Q: The target is the phage XkdN-like tail assembly chaperone protein from Megasphaera.

Target sequence: MNLVDALLAADADKITAKQTEDYEVKRLSKLLGVPFILHLQEIKFRRIKELQDMATKRKKGRAPEVDYMELAASCLAEGIANEEFNDPRVLKRFKATTKEDLFTKILTSGEVTKISEKIGDLSGMDKSEEEFEEVKN

Starting minibinder: MSLEELAKEIARDLNERLKKGRSVFAINLAFNDVRKRLRKIAKKSKKDALEVYYLIKKYFKELSEDEELYALFRFFFRFFRLEIRRVAAENR

Modelled complex:
């Protein structure tokens, strides 16, 4: 069986599926009295580039600068699959206009940072970096 | 200044700045300063920029005593590898 035949026979949904991981925000679980679990998912490489470009501020006569908190928030919105956070009643309750806005209001900065790191791990951002480091060492 | 000495200086400075303050403004200034330095190196040598990149990662990990600080560093710092590759592709 050649590569083309294998691709045609494969389950396309499994090949294109995003990697996922459940992540509990323990502080919120304690406050709410129910498990507060985020369904984290992979962000594809092309989309990561788009998010970084969107977070890059370009002003005339100045070098481009990245707004890293905007980048983190954008990664949260893309990397958290929970549909509960699209509920307009939840958004209104916390005076949020978007899922991204909601997360910045209900999560601490430390939680945002750690969750964003996990999304980066799921997105395979370290694989070639780790292989390169092993060869250099 | 050797690439190793440069990387140690950058890692130490970044760690000290992030320990003092992690406001949006402080994070943006600290990481953009490192980004600019790595971009400057990458314009001349992709190899040197990647070497400095991995050395900074090594030294920052040795300096970090705070799991949250390291997670913050690790998340944002991984974008610099992408940046180095993009700058190197633009300069020949």
């Amino acid at each position: 069986m050649n590569l083309v035949d294998a691709l045609l026979a494969a389950d396309a949904d499994k090949i294109t599926a995003k990697q996922t991981e459940d992540y509990e925000v323990k502080r919120l679980s304690k406050l709410l009295g129910v498990p507060f679990i985020l369904h984290l998912q992979e962000i594809k490489f092309r989309r990561i580039k788009e998010l970084q470009d969107m977070a890059t501020k370009r002003k005339k006569g100045r070098a481009p600068e990245v707004d890293y908190m905007e980048l983190a928030a954008s990664c949260l919105a893309e990397g958290i699959a929970n549909e509960e956070f699209n509920d307009p009643r939840v958004l209104k309750r916390f005076k949020a206009t978007t899922k991204e806005d909601l997360f910045t209001k209900i999560l601490t900065s430390g939680e945002v940072t750690k969750i964003s790191e996990k999304i980066g791990d799921l997105s395979g951002m370290d694989k070639s970096e780790e292989e390169f480091e092993e060869v250099k060492n | 200044m050797s690439l190793e000495e440069l990387a140690k200086e950058i890692a130490r400075d970044l760690n000290e700045r992030l320990k003092k303050g992690r406001s949006v403004f402080a994070i943006n200034l600290a990481f953009n300063d490192v980004r600019k330095r790595l971009r400057k190196i990458a314009k001349k040598s992709k190899k040197d920029a990647l070497e400095v990149y991995y050395l900074i990662k090594k030294y920052f990990k040795e300096l970090s005593e705070d799991e949250e600080l390291y997670a913050l560093f690790r998340f944002f710092f991984r974008f610099f590898r992408l940046e180095i590759r993009r700058v190197a592709a633009e300069n020949r």

A: Every structure and outcome here is computed, and none is measured.

Q: In the first trial, would N28→K hurt how this binder sticks? The asparagine, in binder helix 2, hydrogen-bonds to the backbone of target Y68.

A: Yes, it's predicted to hurt, so the starting design remains the template, our best so far. Lysine only grazes target E65, V66 and Y68, and is probably too long to make that bond.

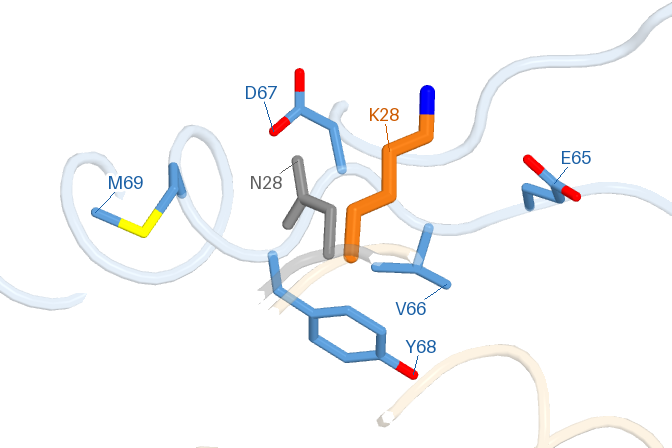
N28→K by target E65, V66 and Y68, with the old side chain gray, the new one orange and target residues blue. Each close-up shows one of several predicted models, with close polar atoms joined by dashes; a bond that most other predictions lack is treated as absent in the text.

Q: Could you tell me whether F31→G + E83→P improves affinity? Binder F31 rests against target Y68, while E83, in binder helix 4, brushes target Q52.

A: No, predicted affinity drops sharply, and no reliable pose emerges. Glycine removes an aromatic ring and proline tends to break helices, so either mutation could be responsible.

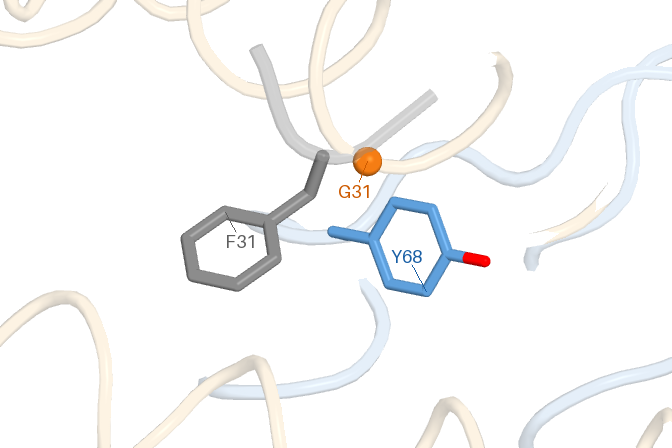
F31→G beside target Y68.

Q: Estimate whether F31→N, replacing that same ring against target Y68, improves, impairs or maintains binding.

A: It likely impairs it in the model. Asparagine still touches target Y68, and contacts appear elsewhere, but a small polar amide seems a poor substitute for aromatic packing.

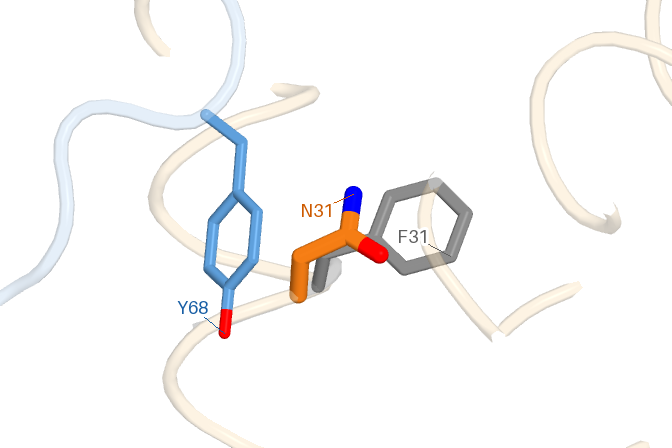
F31→N beside target Y68.

Q: Is the binder worse than the template after F75→Y? This helix 4 ring touches target A72, C75, S116 and E117.

A: No, it's predicted to bind better, and becomes the template. Tyrosine lies against target A72, V112 and S116; a ring with a polar tip may suit this partly polar patch. Binder N28 gains a hydrogen bond to target M69's backbone, and binder Y53 one to target D126, though binder R74 and R78 lose salt bridges.

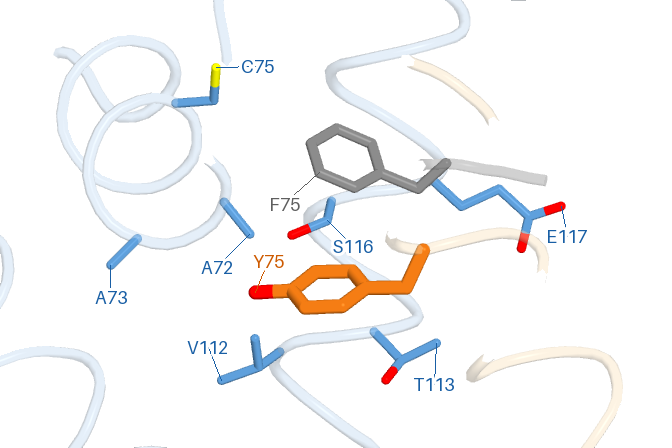
F75→Y among target A72, V112, S116 and E117.

Q: Classify N32→Y + R81→E: enhancing, neutral or detrimental? Binder N32 hydrogen-bonds to target V66's backbone. Binder R81 bonds to target G124's backbone and pairs with target E131.

A: Strongly detrimental in the prediction, with no dependable placement. Tyrosine may crowd the target loop, and glutamate may repel target E131, but their effects can't be separated.

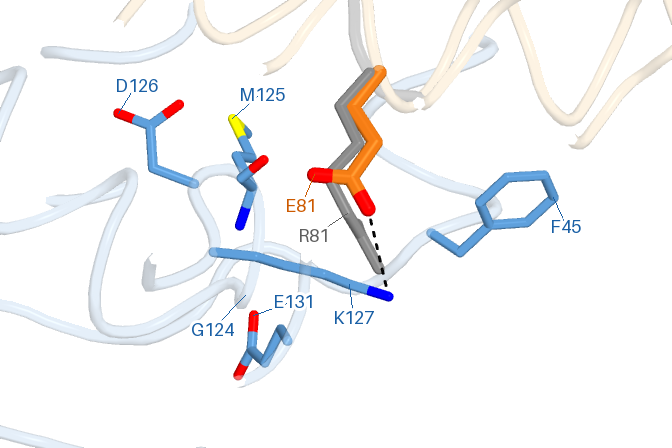
R81→E near target G124, K127 and E131.

Q: Would A71→P + F80→Y hurt binding? In helix 4, the alanine skims target T113 and the phenylalanine leans on target Y68.

A: Yes, it's predicted to hurt badly. Proline meets target E117 and tyrosine stays on target Y68, but binder Y53 and R81 lose hydrogen bonds. Proline might distort the helix, or the added hydroxyl might fit poorly.

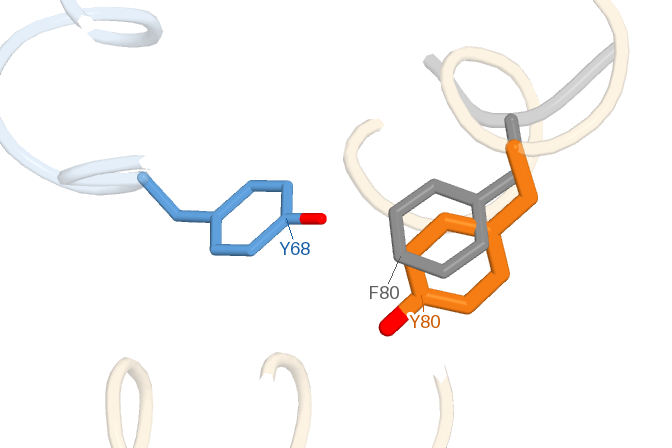
F80→Y beside target Y68.

Q: Can you tell me whether F79→Y improves affinity? This helix 4 ring nestles among target Y68, L71, A72, C75 and M125.

A: No, computed affinity falls steeply. Tyrosine keeps only target L71, C75 and M125, and binder R74 loses its salt bridge to target E117. This largely nonpolar pocket probably accommodates a hydroxyl poorly.

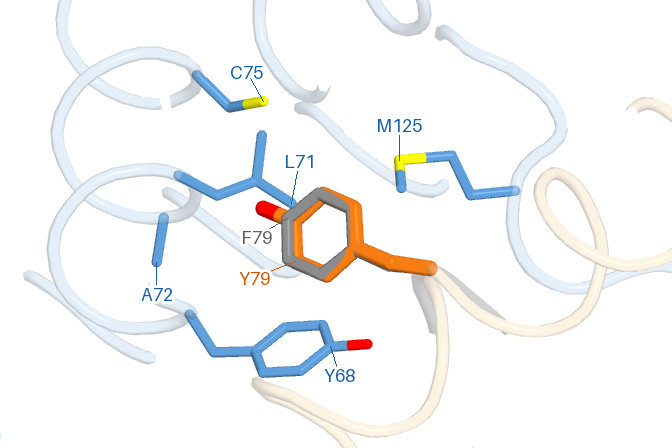
F79→Y among target Y68, L71, A72, C75 and M125.

Q: Estimate what Y75→R + R78→K does to binding. Binder Y75 touches target A72, V112 and S116; binder R78 bonds to target S116's backbone and lies against target M125.

A: It's expected to impair it severely, and the pose is uncertain. Losing the ring could cost packing, while lysine may not reproduce arginine's hydrogen bonding.

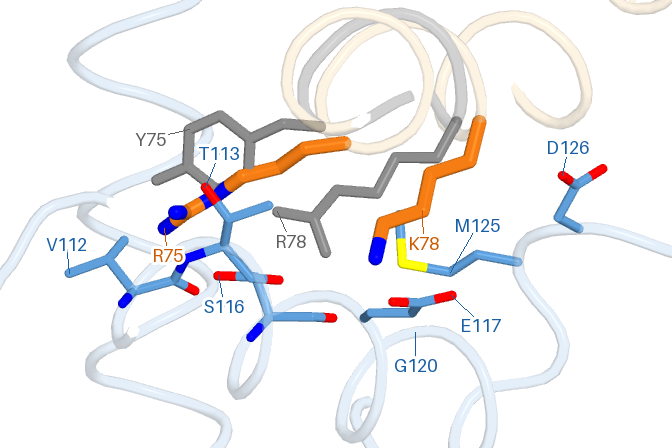
Y75→R + R78→K laid onto the template's pose, near target V112, S116 and M125.

Q: Is the binder worse after L82→F? The leucine, in helix 4, contacts target F45 and I48.

A: Yes, it's predicted to bind worse. Phenylalanine keeps those partners and adds target K49, but binder helix 3 loses contacts with target D126, K127 and F132. The extra bulk may shift the binder.

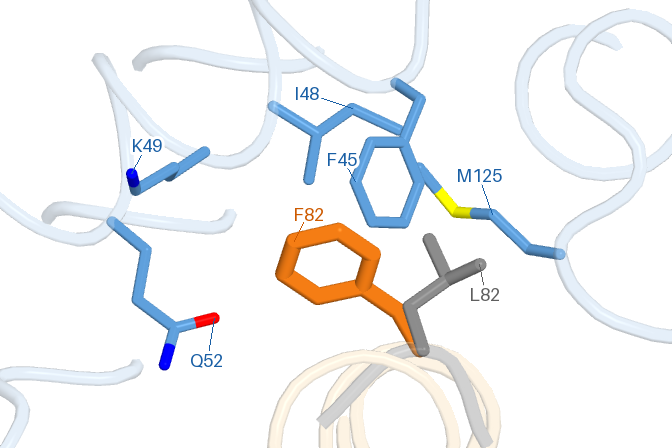
L82→F near target F45, I48 and K49.

Q: How would you classify F31→N + Y54→L? Binder F31 touches target Y68. Binder Y54, in helix 3, lies against target K127, E131 and F132, hydrogen-bonding to that glutamate.

A: Highly detrimental as modelled, leaving no trustworthy pose. Leucine cannot make that hydrogen bond, but F31→N is already unfavorable alone, so leucine's share is unclear.

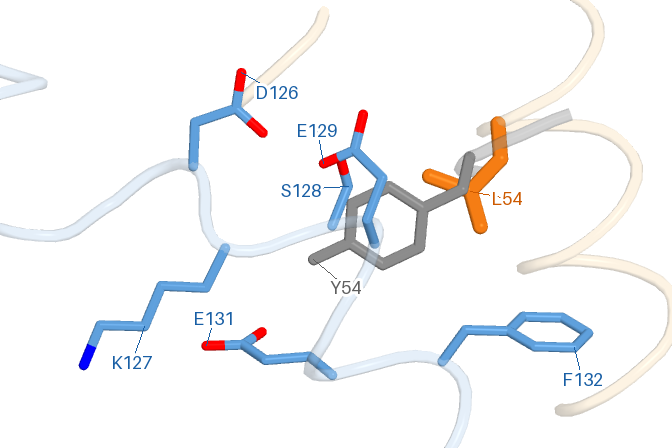
Y54→L near target K127, E131 and F132.

Q: Would F79→Y + E83→R hurt? Binder F79 fills the pocket by target L71 and M125, and binder E83 hydrogen-bonds to target Q52.

A: Yes, it's predicted to hurt greatly, and the complex is poorly defined. F79→Y alone could account for that, so this says little about the arginine.

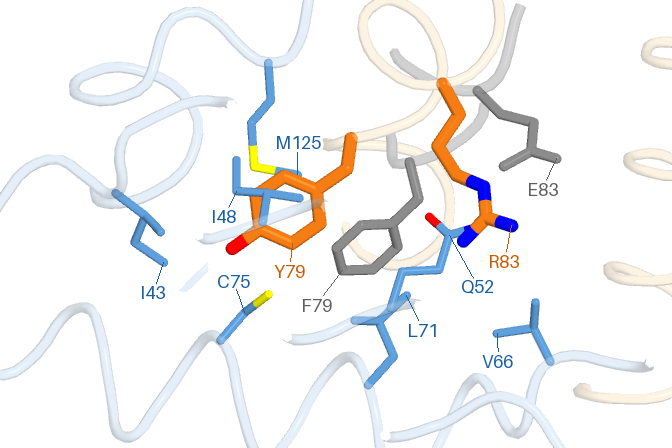
F79→Y + E83→R laid onto the template's pose, near target Q52, L71 and M125.

Q: Tell me whether E51→D + E83→D improves affinity. Binder E51, in helix 3, just reaches target F132 and V135; binder E83 bonds to target Q52.

A: No, predicted affinity drops. Binder D83 keeps the bond, but D51 makes no lasting contact, and binder K47 and L50 leave target V135. That hints at trouble in helix 3, though neither mutation is isolated.

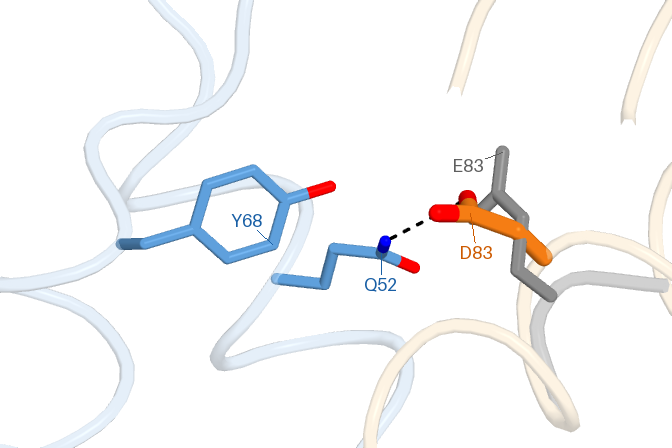
E83→D near target Q52 and Y68.

Q: Estimate the effect of F76→T + R81→N. In helix 4, the ring covers target Y68, M69 and A72, and the arginine engages target G124, K127 and E131.

A: The model suggests greatly impaired binding, with no convincing pose. Threonine offers less nonpolar surface and asparagine cannot form a salt bridge; either may matter.

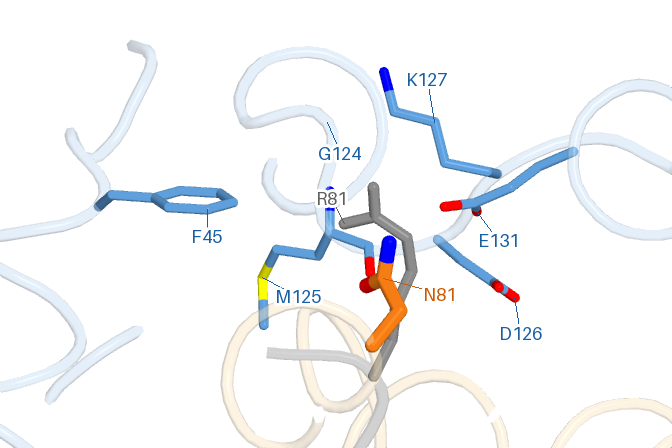
R81→N laid onto the template's pose, near target G124, K127 and E131.

Q: Is the binder worse after R74→E? This helix 4 arginine forms a salt bridge with target E117.

A: Yes, it's predicted to bind far worse, and can't be placed reliably. Reversing the charge probably turns attraction into repulsion.

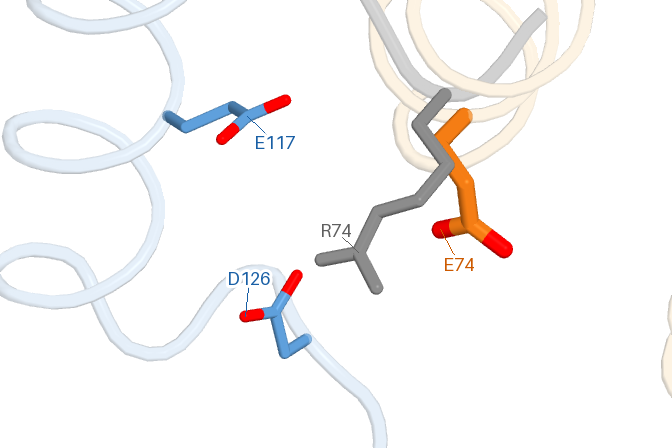
R74→E near target E117 and D126.

Q: Classify E51→L + R74→K. Binder E51 lightly touches target F132 and V135, and binder R74 pairs with target E117.

A: Enhancing, by prediction, and both mutations join the template. Leucine settles against target F132, V135 and K136, while lysine preserves the salt bridge. Better nonpolar packing is a plausible reason, but neither mutation can be credited alone.

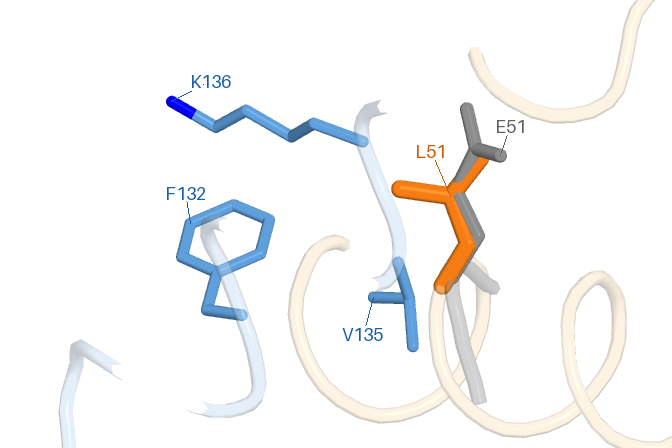
E51→L near target F132, V135 and K136.

Q: Would K58→R hurt? This helix 3 lysine has no consistent target partner.

A: No, the prediction shows no real effect, so the template stays. Arginine reaches target F132 but also approaches the target's positive K136, which may cancel the gain.

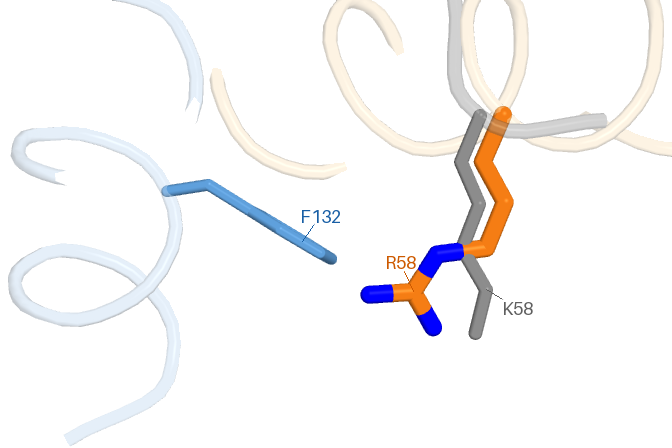
K58→R beside target F132.

Q: Could you say whether E68→D + Y75→F improves affinity? Binder E68, in helix 4, makes no persistent target contact; binder Y75 touches target A72, V112, T113 and S116.

A: No, modelled affinity drops a long way. Aspartate also lacks a partner, phenylalanine keeps only target A72 and S116, and binder F79 loses target A72. The earlier F75→Y result points toward the missing hydroxyl, though aspartate's weaker helix preference could contribute.

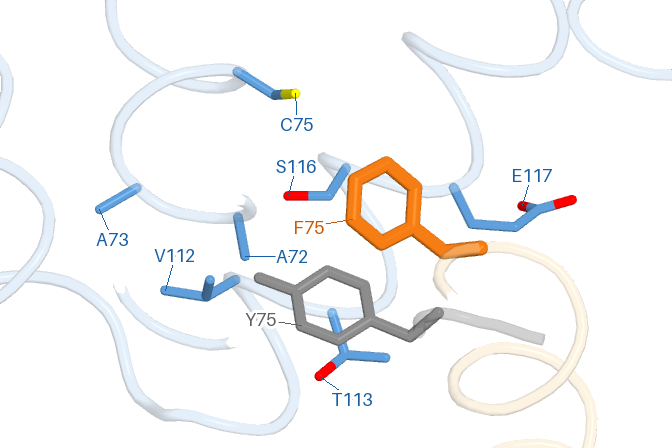
Y75→F among target A72, V112, T113 and S116.

Q: Which design is best overall?

A: The one carrying E51→L + R74→K + F75→Y. It's predicted to bind far better than the start, with a confidently modelled interface.

Final sequence: MSLEELAKEIARDLNERLKKGRSVFAINLAFNDVRKRLRKIAKKSKKDALLVYYLIKKYFKELSEDEELYALFKYFFRFFRLEIRRVAAENR

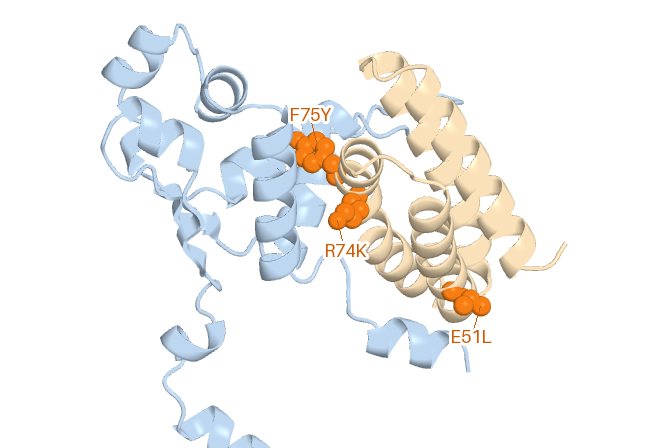
The final complex, with the target pale blue, the binder pale orange and the side chains from E51→L + R74→K + F75→Y as orange spheres.

Q: What does this target want from a binder?

A: The predictions favor an aromatic core: binder F31, F76 and F80 around target Y68, and binder F79 in the neighboring nonpolar pocket. A hydroxyl's value depends on its setting, with tyrosine preferred at binder position 75 and phenylalanine at 79. Leucine suits 82, and possibly 51.

Around that core, they favor binder N28, N32 and R78 bonding to target backbone, a positive charge at 74 facing target E117, and binder Y54 and R81 engaging target E131, although several of these are changed only in pairs. They disfavor lysine at binder position 28, losing the ring at 31, negative charge at 74, a hydroxyl at 79, extra bulk at 82 and, less certainly, proline in helix 4.